# Design review: a helical minibinder for an Actinomycetes cyclase

A phenylalanine stands out at this site on the target, a cyclase from Actinomycetes. It is the only aromatic residue in a patch of strands and loops that is rich in acidic side chains.

Target sequence: MTQVQIECLVKGFPRQEVYETLKDADVYRRNAPDRVKSVETAASLDGKGAVTDWEVYFRNGLLAWSEQDFYDDEACVLSFEQIDGDFDTFEGSWVAADGDEPDEVKLVFRADFDFGVPSLESIVAPVAVRVLTQTMSNIVLQVFPGSSIVQ

Starting sequence of the 64-residue minibinder: MSEEEIKRLMKESQARYKALRRALYEARERGASDEEVERLQMALDLEKIKLKILANMMIEAKNQ

Co-folded model of the target and the binder:
């Protein structure tokens, strides 16, 4: 099991706007087209979640999966879990919380994943950690100018 | 249907999905007939649909 966590400080944007922006799956493709080949979202009828299909460039190929997304709009928590695809397991969340200052949002991304190939995991997992960390950090910095990455 | 029952059905369907993916890969490697490959592909596609239905049910159950 491999874990990624990124803590961001977002200034000058309301907490709900930070959350709603990251809930829009197309934001990832628009801001990381060299990484995200495609993303297709089908919202649930009650609007409280979605099923999202991803294709992501990774190494010299594609990672493809479908995930179920859960929206907690009141808590500003977006969580996700693979239902089928190239991971053995993949789940995580975005959490947007009020920061220590009035105009500050503490934004945390977390993902836990495993490829299910133990002989390759020690080689592939560090690359996946670096790629995921850099990609999500860069998206946050692009979409919320003036933000910073804490961890 | 309860959240626990949905999770059980999803785990079962995910296991079938993984088995069908392997069967399809192996059939293509051995040069199986177009009819066999299509049958396996159809079974895989149906399992994906079941999983998407179950995923939507899980979303609804967690928001009760």

All structures and effects on binding described here are predicted by computation, not measured in a laboratory. Each step applies its edits to the baseline, the best design up to that point, and is compared with it.

## Step 1: R21Y/K48S

With R21Y in the binder's first helix and K48S in its second, the modelled interface deteriorates. The edits exchange positive side chains for neutral ones, which could be a disadvantage near an acidic surface. However, neither the starting design nor the variant can be placed reliably on the target, so no contacts support that explanation. The starting design remains the baseline.

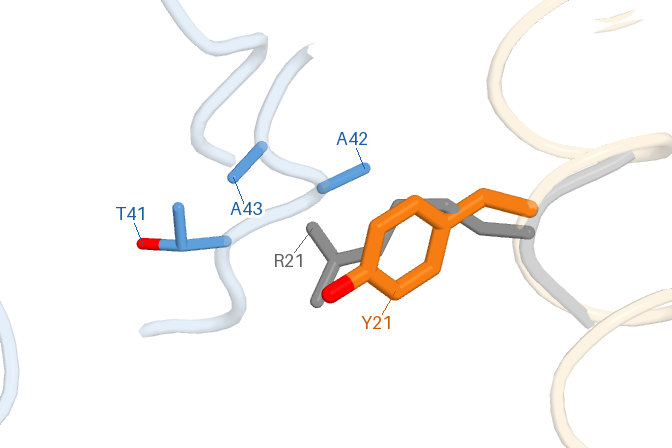
R21Y near target T41, A42 and A43, with the old binder laid onto the new pose, the old side chain in gray, the new one in orange and target residues in blue. In every panel, a dashed line is a polar contact in that particular model; the discussion ignores those that don't recur across predictions.

## Step 2: E60I

E60I, in the second helix, improves the modelled interface. The binder now takes up a well-defined position, with I60 just grazing D46 in a target loop. Such light contact suggests that the benefit comes partly from removing a glutamate that would repel the aspartate. The edit is carried forward.

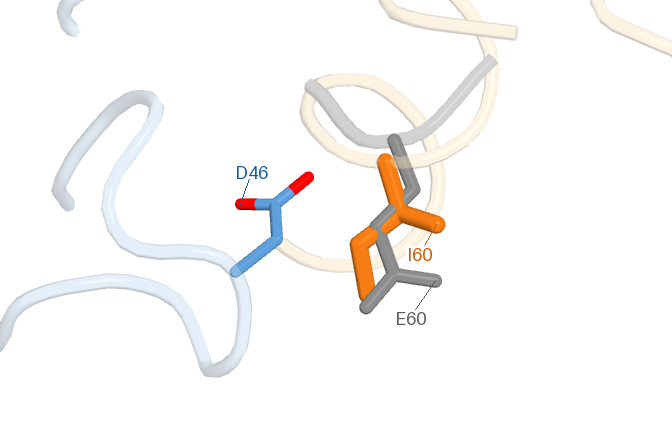
E60I beside target D46.

## Step 3: N56R/I59F

The modelled interface deteriorates sharply with N56R/I59F, both in the second helix. In the baseline, binder N56 only skims target A43, S44 and V51, while binder I59 nestles against target S44, K48, G49, A50 and F70. Both replacements are bulkier, and the variant has no dependable placement. Crowding is plausible, but this step cannot assign it to either edit, and both are dropped.

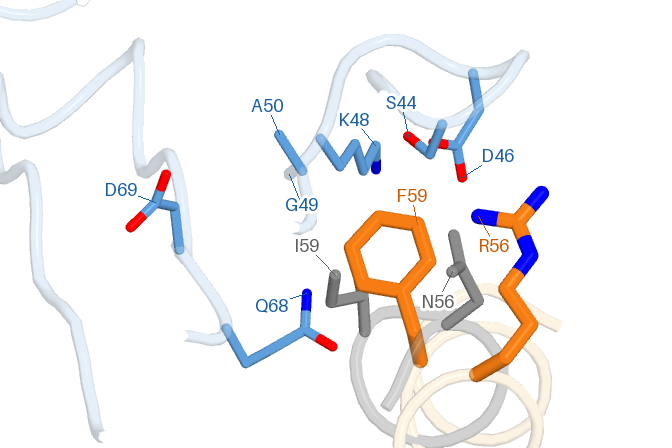
N56R/I59F with target S44, D46, K48, G49, A50, Q68 and D69.

## Step 4: I59F

Made alone, I59F also causes the modelled interface to deteriorate sharply. The binder again loses its defined position, so N56R is not needed for that loss. The space bounded by target S44, K48, G49, A50 and F70 appears to fit a branched aliphatic side chain better than a large, rigid ring, even with an aromatic neighbour available. The baseline keeps I59.

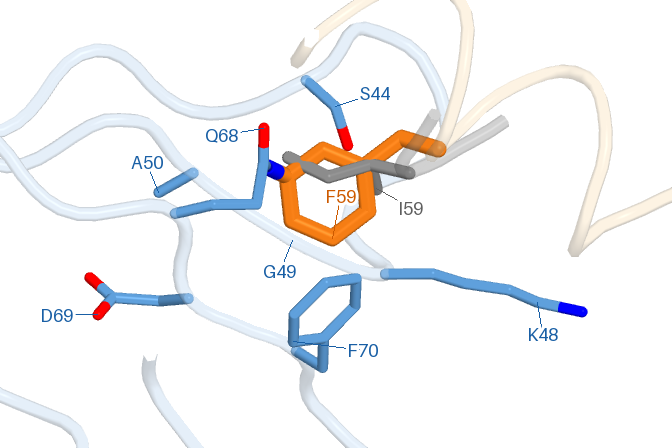
I59F among target S44, K48, G49, A50 and F70.

## Step 5: K48L/K52Q

Under K48L/K52Q, which neutralizes two lysines of the second helix, the modelled interface deteriorates greatly. In the baseline, binder K48 forms a salt bridge with target D84, and binder K52 lies against target V51 while pairing with D53. Neither leucine nor glutamine can form a salt bridge, a likely reason why the variant finds no clear pose. The share of each edit is unknown, and neither is kept.

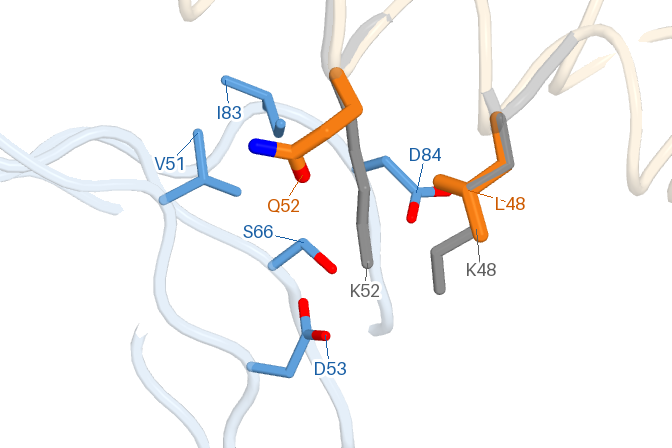
K48L/K52Q laid onto the baseline pose, with target V51, D53, S66, I83 and D84.

## Step 6: K48E

K48E reverses the charge at binder position 48, and the modelled interface deteriorates severely. A carboxylate now sits where lysine pairs with target D84, and the binder's placement becomes uncertain. Attraction has probably turned into repulsion. This single edit shows that the position matters in its own right, and the lysine stays.

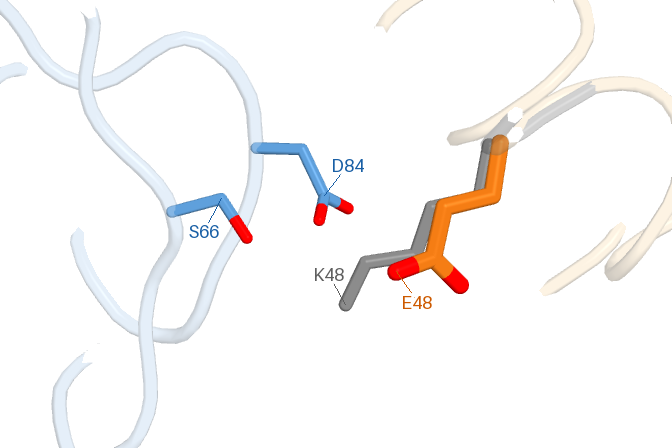
K48E laid onto the baseline pose, near target S66 and D84.

## Step 7: K52E/A55I

The second-helix pair K52E/A55I makes the modelled interface deteriorate. Glutamate replaces the lysine that pairs with target D53, and isoleucine adds bulk where binder A55 rests against target Q68 and I83. No reliable pose emerges. Charge repulsion, crowding or both could be responsible, and the baseline is unchanged.

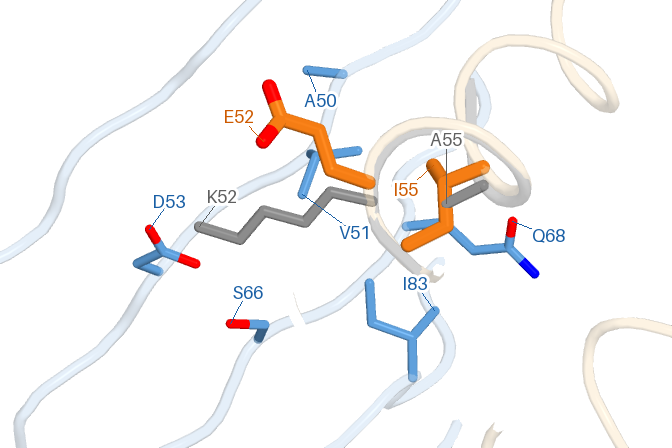
K52E/A55I overlaid on the baseline pose, with target V51, D53, Q68 and I83.

## Step 8: K52M

With K52M alone, the modelled interface deteriorates. Methionine resembles the long nonpolar stem of lysine and could in principle still cover target V51, but it offers no charge to target D53. The variant cannot be positioned with confidence, suggesting that nonpolar contact is not enough here. Binder K52 is retained.

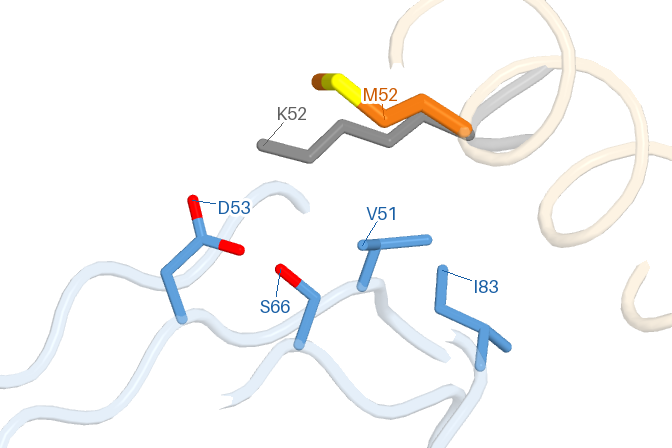
K52M overlaid on the baseline pose, near target V51, D53, S66 and I83.

## Step 9: Y17L/A55R

Y17L/A55R changes one residue in each helix, and the modelled interface deteriorates steeply. In the baseline, binder Y17 leans on target D84 and hydrogen-bonds to it, a bond that a leucine side chain cannot make. Arginine at binder position 55 brings a long, charged group to the spot where alanine meets target Q68 and I83. Either edit could account for the loss of a settled pose, and both are discarded.

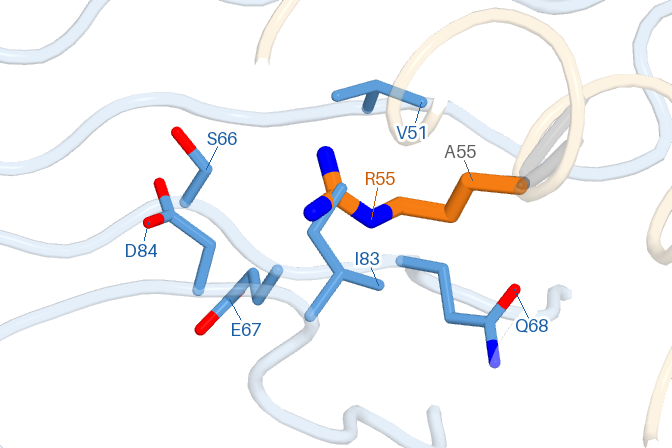
A55R laid onto the baseline pose, with target V51, S66, E67, Q68, I83 and D84.

## Step 10: A55S

A55S brings a large deterioration in the modelled interface. Serine adds only a hydroxyl, yet the binder no longer docks convincingly. The alanine methyl group sits against target Q68 and I83, where a polar group may be buried without a good partner. Serine also favors helices less than alanine does. A55 stays in the baseline.

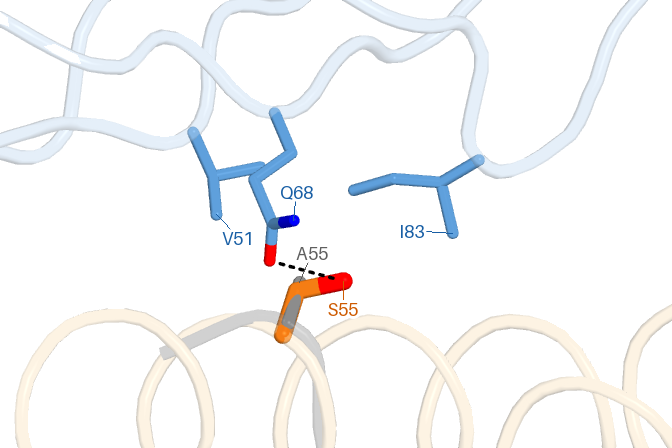
A55S next to target V51, Q68 and I83.

## Step 11: K18Y/N63E

The modelled interface deteriorates heavily after K18Y/N63E. In the baseline, K18 in the binder's first helix forms a salt bridge with target D88, and N63 near the end of the second touches the target's own K48. Tyrosine cannot keep the salt bridge, whereas glutamate might be expected to suit a nearby lysine. The variant has no trustworthy pose from which to separate these effects, and neither edit is adopted.

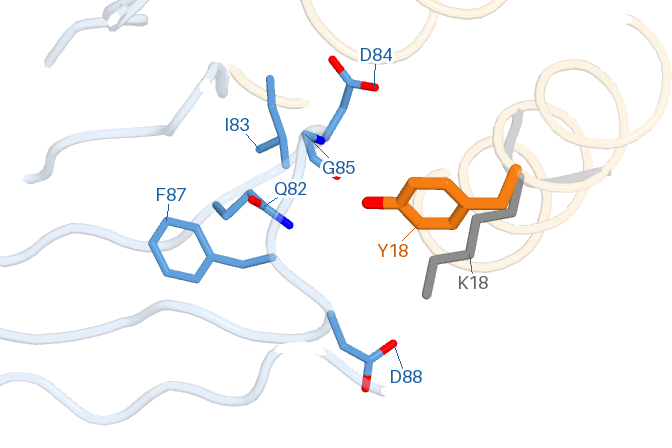
K18Y laid onto the baseline pose, near target Q82, D84, G85, F87 and D88.

## Step 12: Y17R

With Y17R in the first helix, the modelled interface improves. Arginine keeps the close contact that tyrosine has with target D84, replaces the hydrogen bond to it with a salt bridge, and also hydrogen-bonds to the backbone of target I83. A long, positive donor seems well matched to this acidic stretch.

Nearby contacts rearrange. Binder R21 switches its salt bridge from target D86 to D84, and binder L51 and N56 settle against target I83 and S44, respectively. Binder Q14 loses its bond to the target I83 backbone, and binder K18 its salt bridge with target D88. Y17R joins the baseline.

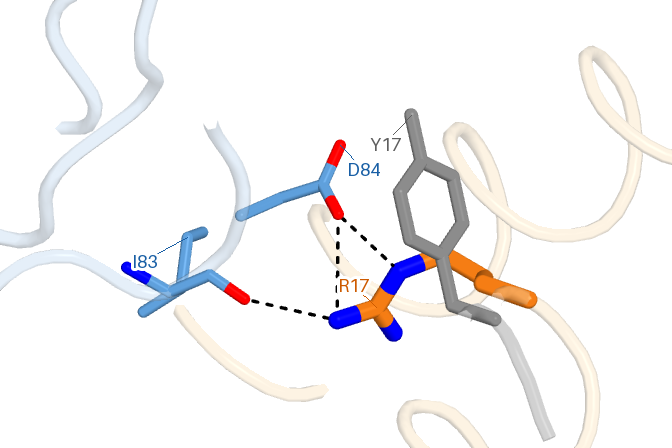
Y17R beside target I83 and D84.

## Step 13: L51I/K62Y

L51I/K62Y, both in the second helix, makes the modelled interface deteriorate sharply. In the baseline, binder L51 lies against target I83 and D84, and binder K62 against target F70. Isoleucine moves a branch closer to the helix backbone, while tyrosine puts a rigid ring in place of a flexible chain. Either change of shape might explain why the pose is no longer well defined. Both edits are set aside.

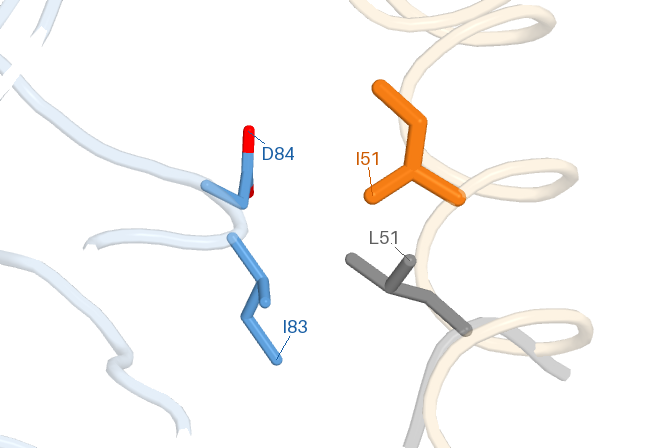
L51I with target I83 and D84.

## Step 14: M10Q/K62R

The modelled interface improves with M10Q/K62R. In the first helix, binder position 10 trades a nonpolar contact with target I83 for a hydrogen bond to target Q68. In the second, R62 rests on target F70 as the lysine does, and its flat guanidinium group may suit the ring.

Elsewhere, binder K7 gains a salt bridge with target E81, and binder Q14 and K18 recover their links to the target's I83 backbone and D88. Binder R17 gives up its backbone hydrogen bond, while binder L51 and N56 loosen from target I83 and S44. Both edits are carried forward, and neither can be credited alone.

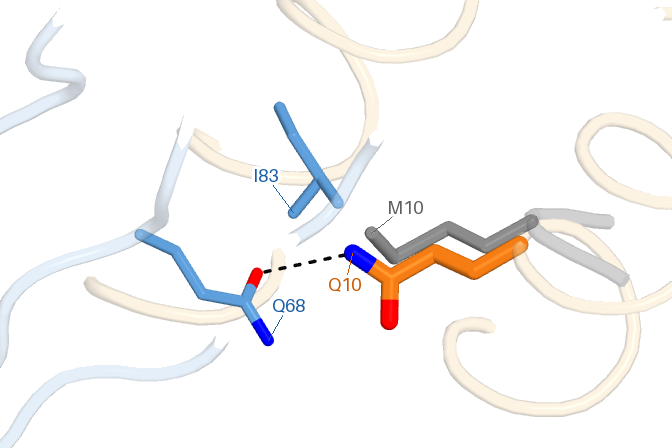
M10Q near target Q68 and I83.

## Step 15: K7R/L44A

K7R/L44A alters both helices, and the modelled interface improves. Arginine at binder position 7 preserves the salt bridge with target E81, while position 44 has no lasting target contact as either leucine or alanine. Binder R21 loses its salt bridge with target D84, and binder L51 eases away from the same residue. The contacts do not explain the gain. Both edits enter the baseline.

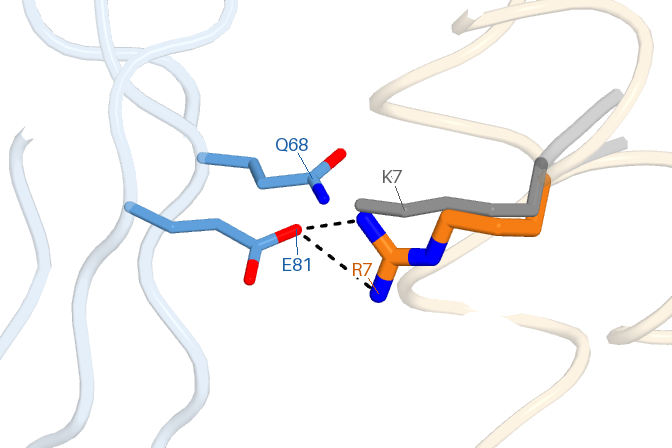
K7R with target Q68 and E81.

## Step 16: Q10L

After Q10L in the first helix, the modelled interface deteriorates. Leucine only brushes target Q68, to which glutamine makes a hydrogen bond. Binder A55 and M58 also come away from Q68, and binder R7 loses its salt bridge with target E81. Binder R21 gains a salt bridge with target D84 and a hydrogen bond to the target G85 backbone, apparently too little to compensate. Binder Q10 may help seat both helices around Q68, and it is retained.

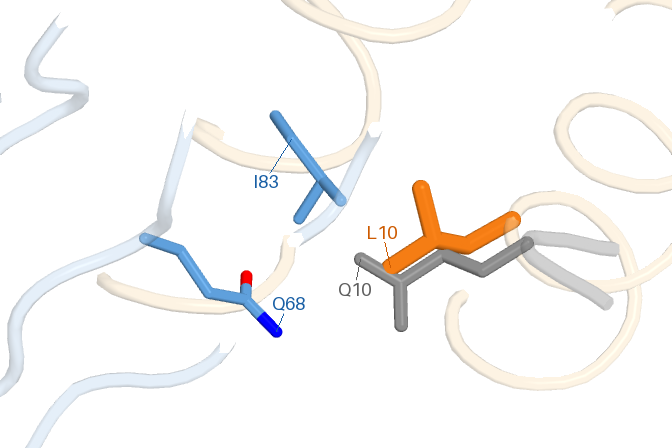
Q10L beside target Q68 and I83.

## Step 17: K48M/L51K

K48M/L51K moves a positive charge about one turn along the second helix, and the modelled interface deteriorates severely. In the baseline, binder K48 hydrogen-bonds to target S66 and lies along target D84 in a salt bridge, while binder L51 is only lightly in contact with target I83 and D84. The variant lacks a credible pose. A nearby lysine does not appear to substitute for binder K48, although L51K may do harm of its own. Neither edit is kept.

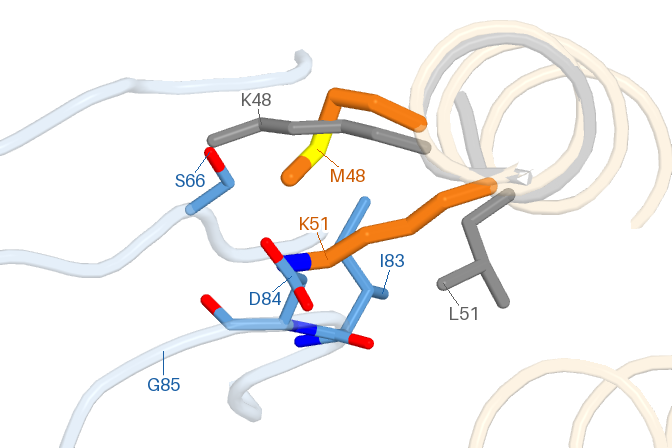
K48M/L51K overlaid on the baseline pose, with target S66, I83, D84 and G85.

## Step 18: Q14R/N63M

With Q14R/N63M, the modelled interface deteriorates greatly. In the first helix, binder Q14 hydrogen-bonds to the backbone of target I83, whereas the longer arginine reaches the backbone of target F87 and D88. Binder M63 keeps the contact that asparagine has with target K48, and binder L51 closes in on target D84. The pose remains defined, and these shifts do not readily explain so large a loss. Both edits are dropped.

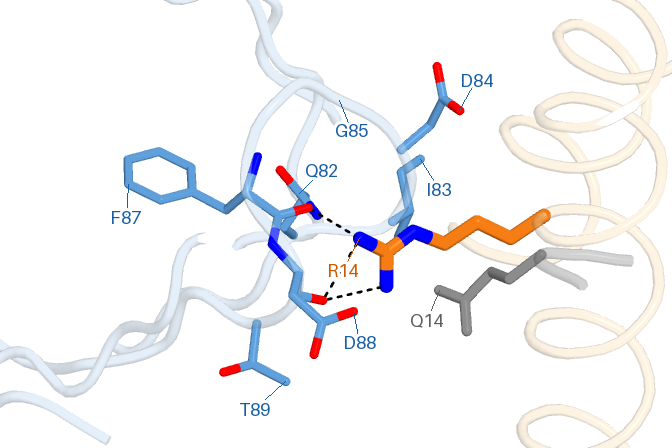
Q14R with target Q82, I83, D84, G85, F87, D88 and T89.

## Step 19: A55M

A55M, in the second helix, causes a steep deterioration of the modelled interface. Methionine is nonpolar like alanine but much longer, and the binder's position on the target becomes unclear. Together with the serine result, this suggests that the gap beside target Q68 and I83 calls for a side chain that is both small and nonpolar. The paired edits involving isoleucine and arginine are consistent with that reading. The baseline keeps A55.

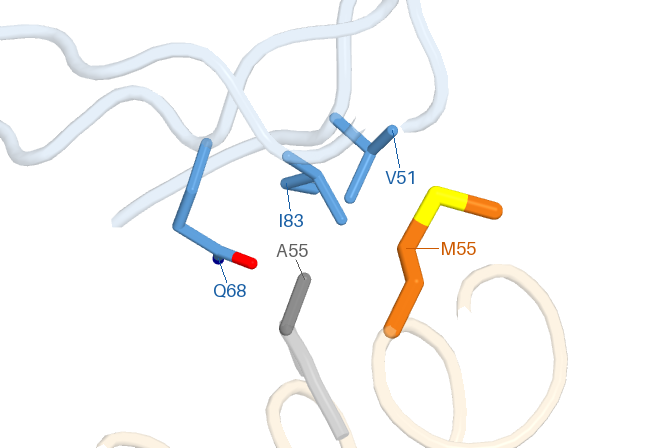
A55M near target V51, Q68 and I83.

## The final design

The best design is the baseline from step 15, which carries K7R/M10Q/Y17R/L44A/E60I/K62R. Its modelled interface is greatly improved over the start and is predicted with confidence.

Final sequence: MSEEEIRRLQKESQARRKALRRALYEARERGASDEEVERLQMAADLEKIKLKILANMMIIARNQ

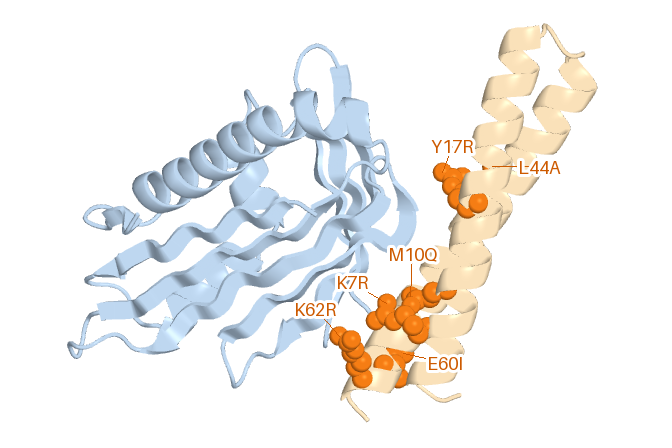
The whole final complex, with the target in pale blue, the binder in pale orange and side chains that differ from the start as orange spheres.

## What this target wants from a binder

The predictions favor positive side chains placed opposite the target's acids. Binder R17 and K48 converge on target D84, binder K52 pairs with target D53, and binder R7 and K18 reach target E81 and D88. Single edits support positions 17, 48 and 52, while the case for 7 and 18 rests on contacts and paired edits. Glutamines complete the polar network, with binder Q10 bonding to target Q68 and binder Q14 to the target I83 backbone.

Along the second helix, the models favor closely fitted nonpolar residues: alanine at 55 against target Q68 and I83, isoleucine at 59 between target S44 and F70, and isoleucine at 60 against target L45 and D46. Binder M58 and R62 also cover target F70, and binder N63 meets target K48, though none of these is tested alone.

The predictions argue against acidic residues at binder positions 48 and 60, loss of the positive charge at 52, a polar or larger side chain at 55, phenylalanine at 59, and leucine in place of glutamine at 10.